The target is a predicted nucleotidyltransferase from Bacillales.

Target sequence: MLSNDIKEQLIEKLKQQVNPDFIILFGSFAKGTVHEESDVDLAYFSDKQLSSYDQFILAGELALICGREVDVVNIREIDTVFTMQIFEQGTPIYIQDEGEYIRQRMKAYSMYATLNEQRAPILEAIKKRGSVFDE

Starting minibinder: NKLEVVKRVARRFLALIKANGGLSETFRPRLEFIAEVLQSYIEENPDDPELIYLYEAIKELLAQ

Predicted complex (target, then binder):
Amino acid sequence: MLSNDIKEQLIEKLKQQVNPDFIILFGSFAKGTVHEESDVDLAYFSDKQLSSYDQFILAGELALICGREVDVVNIREIDTVFTMQIFEQGTPIYIQDEGEYIRQRMKAYSMYATLNEQRAPILEAIKKRGSVFDE
Amino acid sequence: NKLEVVKRVARRFLALIKANGGLSETFRPRLEFIAEVLQSYIEENPDDPELIYLYEAIKELLAQ
Repeated sequence: MLSNDIKEQLIEKLKQQVNPDFIILFGSFAKGTVHEESDVDLAYFSDKQLSSYDQFILAGELALICGREVDVVNIREIDTVFTMQIFEQGTPIYIQDEGEYIRQRMKAYSMYATLNEQRAPILEAIKKRGSVFDE
Repeated sequence: NKLEVVKRVARRFLALIKANGGLSETFRPRLEFIAEVLQSYIEENPDDPELIYLYEAIKELLAQ
């Protein structure tokens, strides 16, 4: 579990560097499946695009705050499946713009529903092939 | 553990500065933050030679 003091320090660092509309903690720390070497997984939503260099530095600074490796992503820069996983399993720890949070969450669910409609025939074909082999 | 993570991050930052050809003014405040973190770890781990080396290397860069 991340202490409230550590969460606040992570939030303040992200505010300084990317001025996010919101921040979501996801992965093992959000699910309560933390072990000694679990990474901290953070997602934020921001119009500010960092270079790969600055993103790598940001992850290092966050790791120094919590004493764990940190994976940090901007939701603007990831795919639909990953975005939906973040909203499904994640817990918002900072919301500056409630309207934007709601819009992005709704957008993620809508896009994921559309993606599943497109994939359904393929996934069903895979299950039928697997069912033939699984007696 | 926390100590190994902190040392790994410090090594990465020193490597980035070397790859960039030196310490830029935009990176200086970030390196100052690292130095502060390392200093607190040295207080609790005074006999770790790599931690001391990393701290001194960072302080040398900041002194430029």

All structures and binding outcomes here are computer predictions, not measurements.

Round 1 swaps N to Q at position 20, in the binder's first helix, where the asparagine only grazes target Y53. Relative to the template (the best design so far, here the starting one), the swap seems to leave predicted complex formation about the same. The longer Q20 lies against Y53 and hydrogen bonds to it, to no evident benefit, so N20 stays.

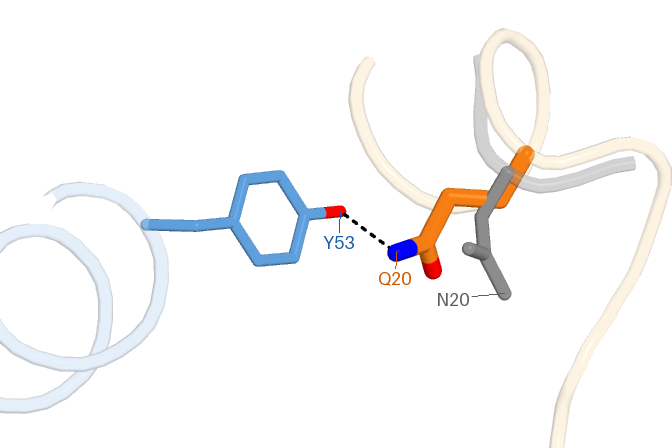
N to Q at position 20 beside target Y53, with the old side chain gray, the new one orange and the target blue. Throughout, dashed lines are the polar contacts of just the one model drawn; some don't hold up in repeat predictions, and the text doesn't count them.

Round 2 swaps K to Y at position 2, where the lysine starts the first helix and rests on target G67. Against the template, this likely loses on predicted binding. The variant cannot be placed reliably on the target; perhaps a rigid ring fits beside this target loop less easily than a flexible lysine.

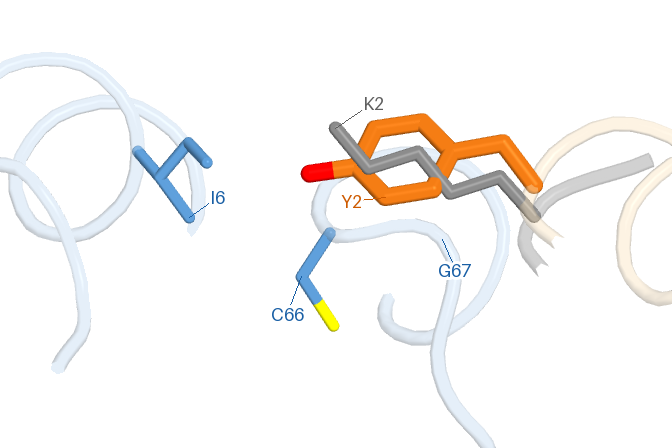
K to Y at position 2, with target I6, C66 and G67.

Round 3 swaps I to L at position 34, a second-helix residue touching target L64. With leucine, the binder is predicted to hold the target more firmly, and this becomes the template. L34 still meets L64, while binder F13 loses contact with target E61. Moving the side-chain branch away from the backbone may suit the helix or the hydrophobic fit better.

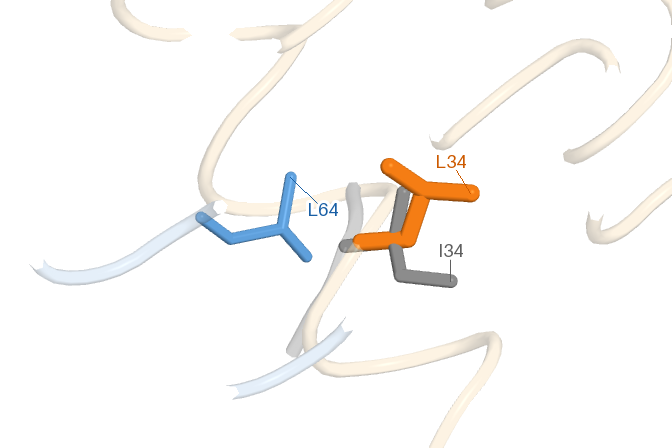
I to L at position 34, with target L64.

Round 4 swaps V to I at position 5, where the first-helix valine sits against target loop residues G67 and R68. With isoleucine present, modelled binding appears greatly diminished. No dependable bound arrangement emerges, which suggests there is little room here for even one more carbon.

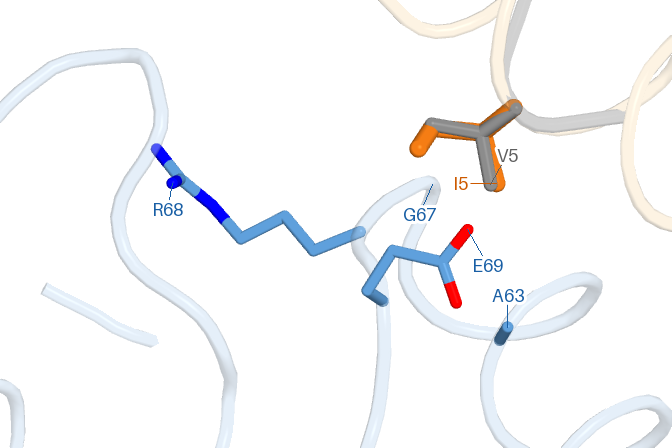
V to I at position 5, with target A63, G67, R68 and E69.

Round 5 swaps K to R at position 2, F to H at position 13, L to E at position 16 and F to A at position 27. On the target, K2 touches G67, F13 touches I57 and G60, L16 touches Y53 and F56, and F27 touches I57. The model estimates that the set sharply diminishes binding, and leaves the new contacts uncertain. Stripping hydrophobic cover from the target helix is a plausible cause, though no single swap can be blamed.

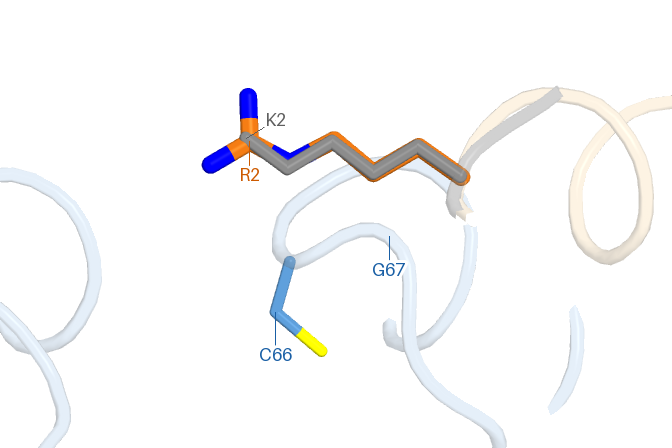
K to R at position 2, overlaid on the template's pose, with target C66 and G67.

Round 6 swaps L to V at position 16, where the first-helix leucine leans on target Y53 and F56. In the model, this probably leaves the binder attached about as tightly, so L16 stays. V16 keeps F56 and trades Y53 for I57, while binder F13 shifts from target G60 to E61. The gains and losses may simply cancel.

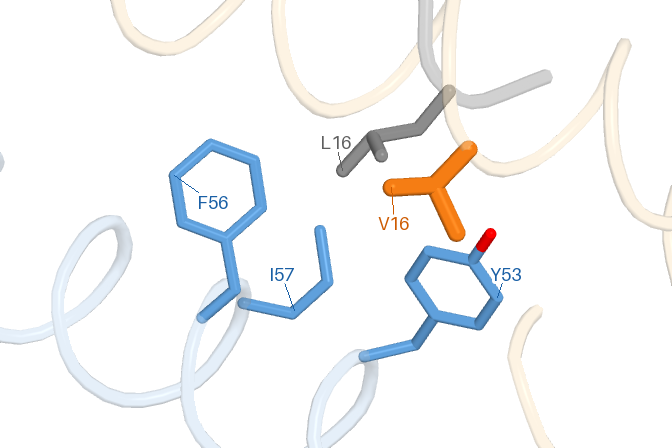
L to V at position 16, with target Y53, F56 and I57.

Round 7 swaps Y to Q at position 41, a second-helix site with no lasting target contact. Relative to the template, the swap seems to favor predicted complex formation, and it is carried forward. Q41 makes no lasting contact either, but binder V5 now also reaches target A63. The effect may be indirect, since the contacts at position 41 do not explain it.

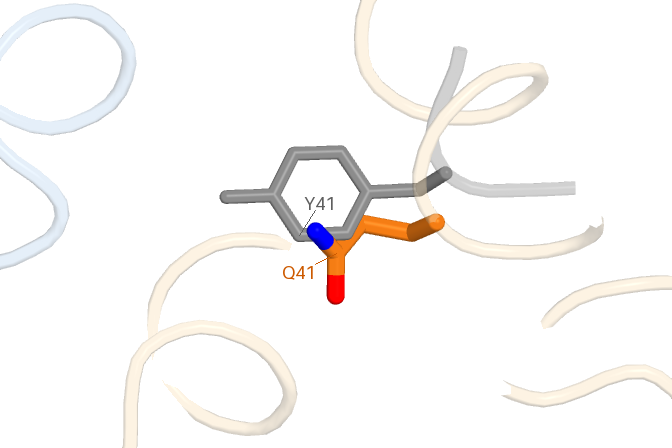
Y to Q at position 41, with no target residue near enough to draw.

Round 8 swaps N to L at position 1, K to E at position 2, R to Y at position 8 and F to L at position 13. N1 brushes target G67, K2 rests on it, R8 forms a salt bridge with target E69, and F13 covers target I57 and G60. Against the template, the combination likely loses heavily on predicted binding. Its placement is unreliable. Removing two positive charges and adding a negative one may suit the loop bearing E69 poorly, but the four effects cannot be separated.

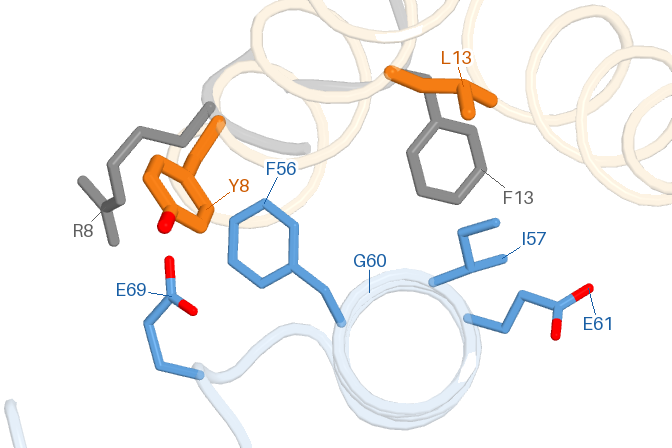
R to Y at position 8 and F to L at position 13, overlaid on the template's pose, with target F56, I57, G60, E61 and E69.

Round 9 swaps R to Y at position 12. This first-helix arginine lies along target F56 and forms a salt bridge with target E69. With tyrosine, the binder is expected to hold the target far less firmly, and no trustworthy complex results. A ring could in principle still meet F56 but cannot supply the positive charge, so the lost salt bridge is the likely cost.

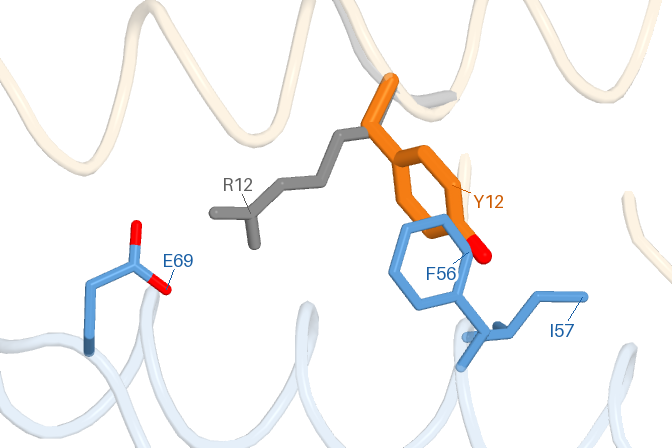
R to Y at position 12, overlaid on the template's pose, with target F56, I57 and E69.

Round 10 swaps V to Y at position 5, R to Q at position 12, F to S at position 13 and R to Y at position 30. V5 touches target A63, G67 and R68, R12 engages target F56 and E69, and F13 covers target I57 and G60. R30 reaches target Q17, I57 and E61. In the presence of these swaps, computed binding appears much diminished. The new contacts are unresolved; crowding at position 5, lost salt bridges and the missing ring at position 13 could all contribute.

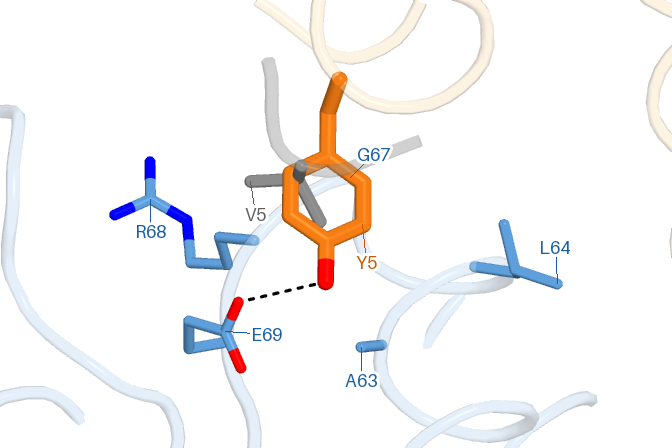
V to Y at position 5, with target A63, L64, G67, R68 and E69.

Round 11 swaps V to D at position 5, where the valine nestles among target A63, G67 and R68. The model estimates a large drop in binding and settles on no clear complex. Aspartate is close to valine in size, so the likely trouble is its charge, which is costly to bury and sits near target E69.

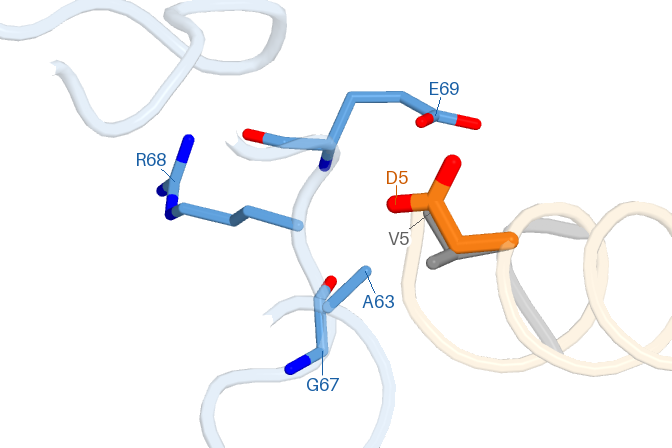
V to D at position 5, overlaid on the template's pose, with target A63, G67, R68 and E69.

Round 12 swaps R to P at position 8, where the arginine pairs with target E69. Probably, proline leaves the modelled binder attached far less tightly. The bound geometry is uncertain. Proline cannot form the salt bridge and, lacking a backbone NH, may also disrupt the first helix.

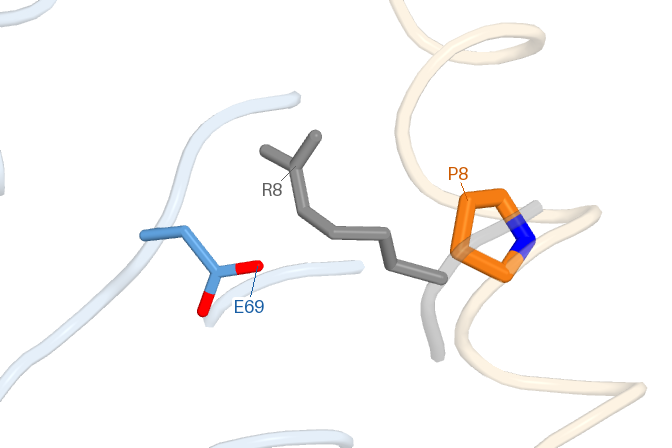
R to P at position 8, with target E69.

Round 13 swaps R to P at position 30, in the second helix. The arginine hydrogen bonds to target Q17, lies against target I57 and E61, and forms a salt bridge with E61. Relative to the template, proline seems to favor predicted complex formation strongly, and it is kept. P30 still touches I57 and E61 but makes neither polar bond. Its compact ring may fit the target helix better, and proline is often tolerated early in a helix, though the contacts alone do not explain so large a gain.

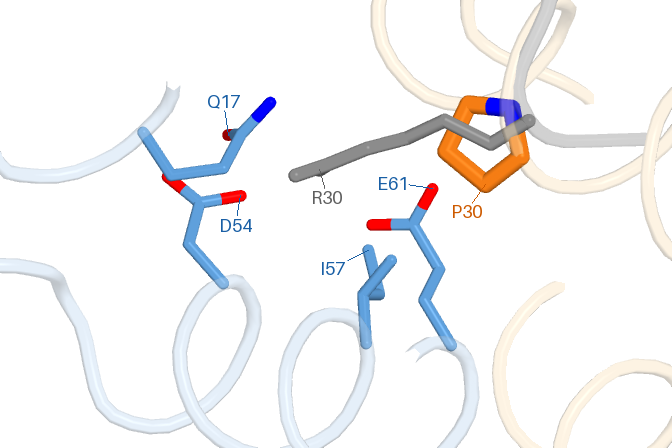
R to P at position 30, with target Q17, D54, I57 and E61.

Round 14 swaps F to W at position 13, L to A at position 16, T to Q at position 26 and F to L at position 27. F13 covers target I57 and G60, L16 meets target Y53 and F56, T26 has no regular partner, and F27 meets target Y53 and I57. Against the template, the set likely wins on predicted binding, and all four swaps are carried forward.

W13 spans target F56, I57, G60 and E61, while A16 keeps only F56. Q26 grazes target D54, and L27 retains both partners of the phenylalanine. The smaller neighbors may make room for the broad tryptophan ring, but no swap can be credited alone.

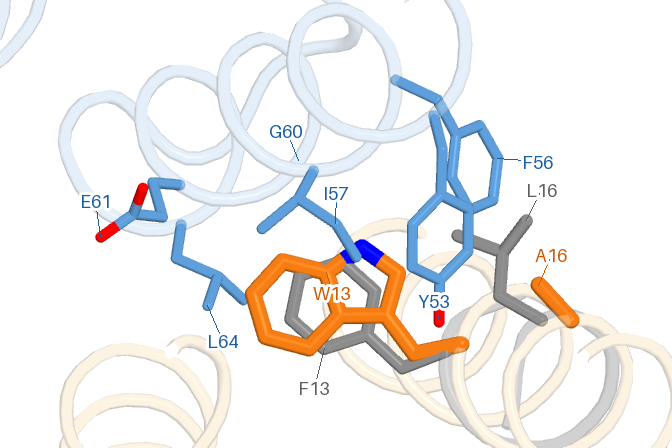
F to W at position 13 and L to A at position 16, with target Y53, F56, I57, G60, E61 and L64.

Round 15 swaps V to A at position 9, where the first-helix valine sits on target G60 and L64. With alanine, the binder is predicted to hold the target much less firmly. A9 loses G60 and scarcely reaches L64. Because glycine has no side chain, valine probably fills a hollow there that alanine leaves empty.

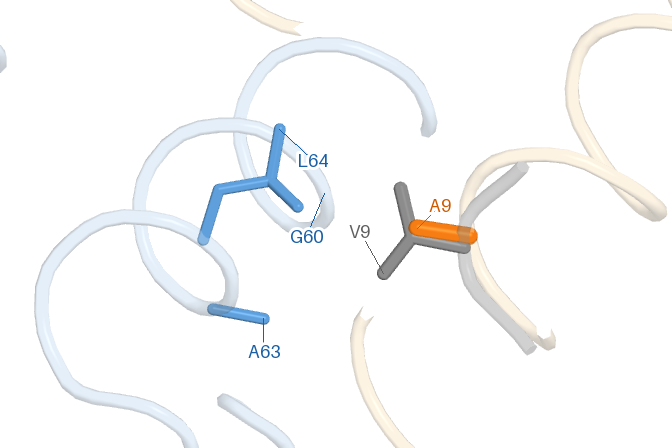
V to A at position 9, with target G60, A63 and L64.

Round 16 swaps K to S at position 2, where the lysine still rests on target G67. With serine present, predicted binding appears essentially unaffected, and K2 stays. S2 only skims G67, which suggests that neither the lysine's length nor its charge matters much.

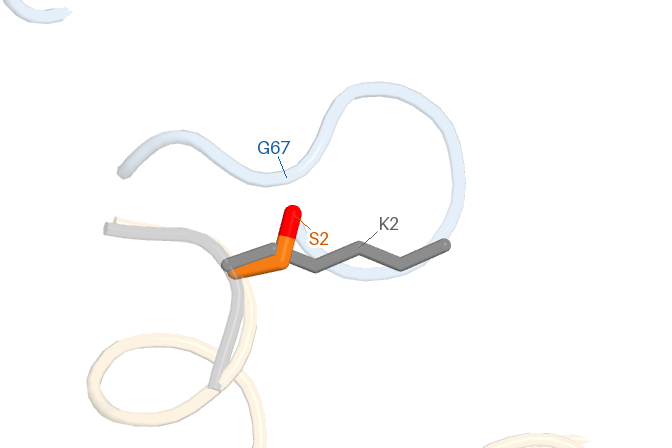
K to S at position 2, with target G67.

Round 17 swaps R to K at position 8, W to Y at position 13, N to G at position 20 and V to K at position 37. R8 pairs with target E69, W13 spans target F56, I57, G60 and E61, N20 now rests on target Y53, and V37 touches target L64. The model estimates that the set diminishes binding, so the template stands.

K8 hardly reaches E69, G20 loses Y53, and K37 still touches L64. Y13 covers F56, I57 and G60 and hydrogen bonds to the target backbone at I57 and E61. Those bonds apparently fail to offset the other changes, whose individual costs are unknown.

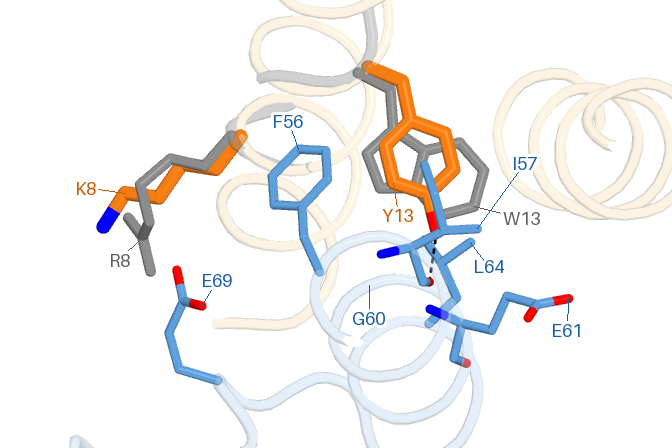
W to Y at position 13 and R to K at position 8, with target F56, I57, G60, E61, L64 and E69.

The best design overall is the template from round 14, predicted to bind far better than the start. It carries W13, A16, Q26, L27, P30, L34 and Q41.

Final sequence: NKLEVVKRVARRWLAAIKANGGLSEQLRPPLEFLAEVLQSQIEENPDDPELIYLYEAIKELLAQ

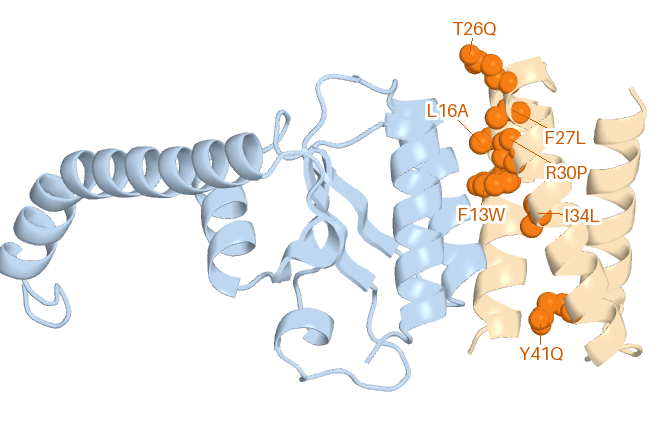
The whole final complex, with the target pale blue, the binder pale orange and side chains that differ from the start as orange spheres.

The predictions favor a binder that covers the target helix from Y53 to I65 with closely fitting hydrophobic side chains and offers positive charge to target E69. On the binder's first helix, that means valine at positions 5 and 9, arginine at 8 and 12, and a broad aromatic at 13. Tryptophan does best there, in the company of binder A16, Q26 and L27.

On the second helix, they favor compact P30 against target I57 and E61, hydrophobic F33, L34 and V37 around target L64, and glutamine over tyrosine at position 41. Serine at binder position 2, valine at 16 and glutamine at 20 make little difference where tried.

The swaps to avoid, by these predictions, are extra bulk or negative charge at position 5, a smaller side chain at 9, proline at 8, and tyrosine at 2 or 12. Added hydrogen bonds do not reliably improve modelled binding, so keeping the hydrophobic fit and both salt bridges to target E69 looks the better priority.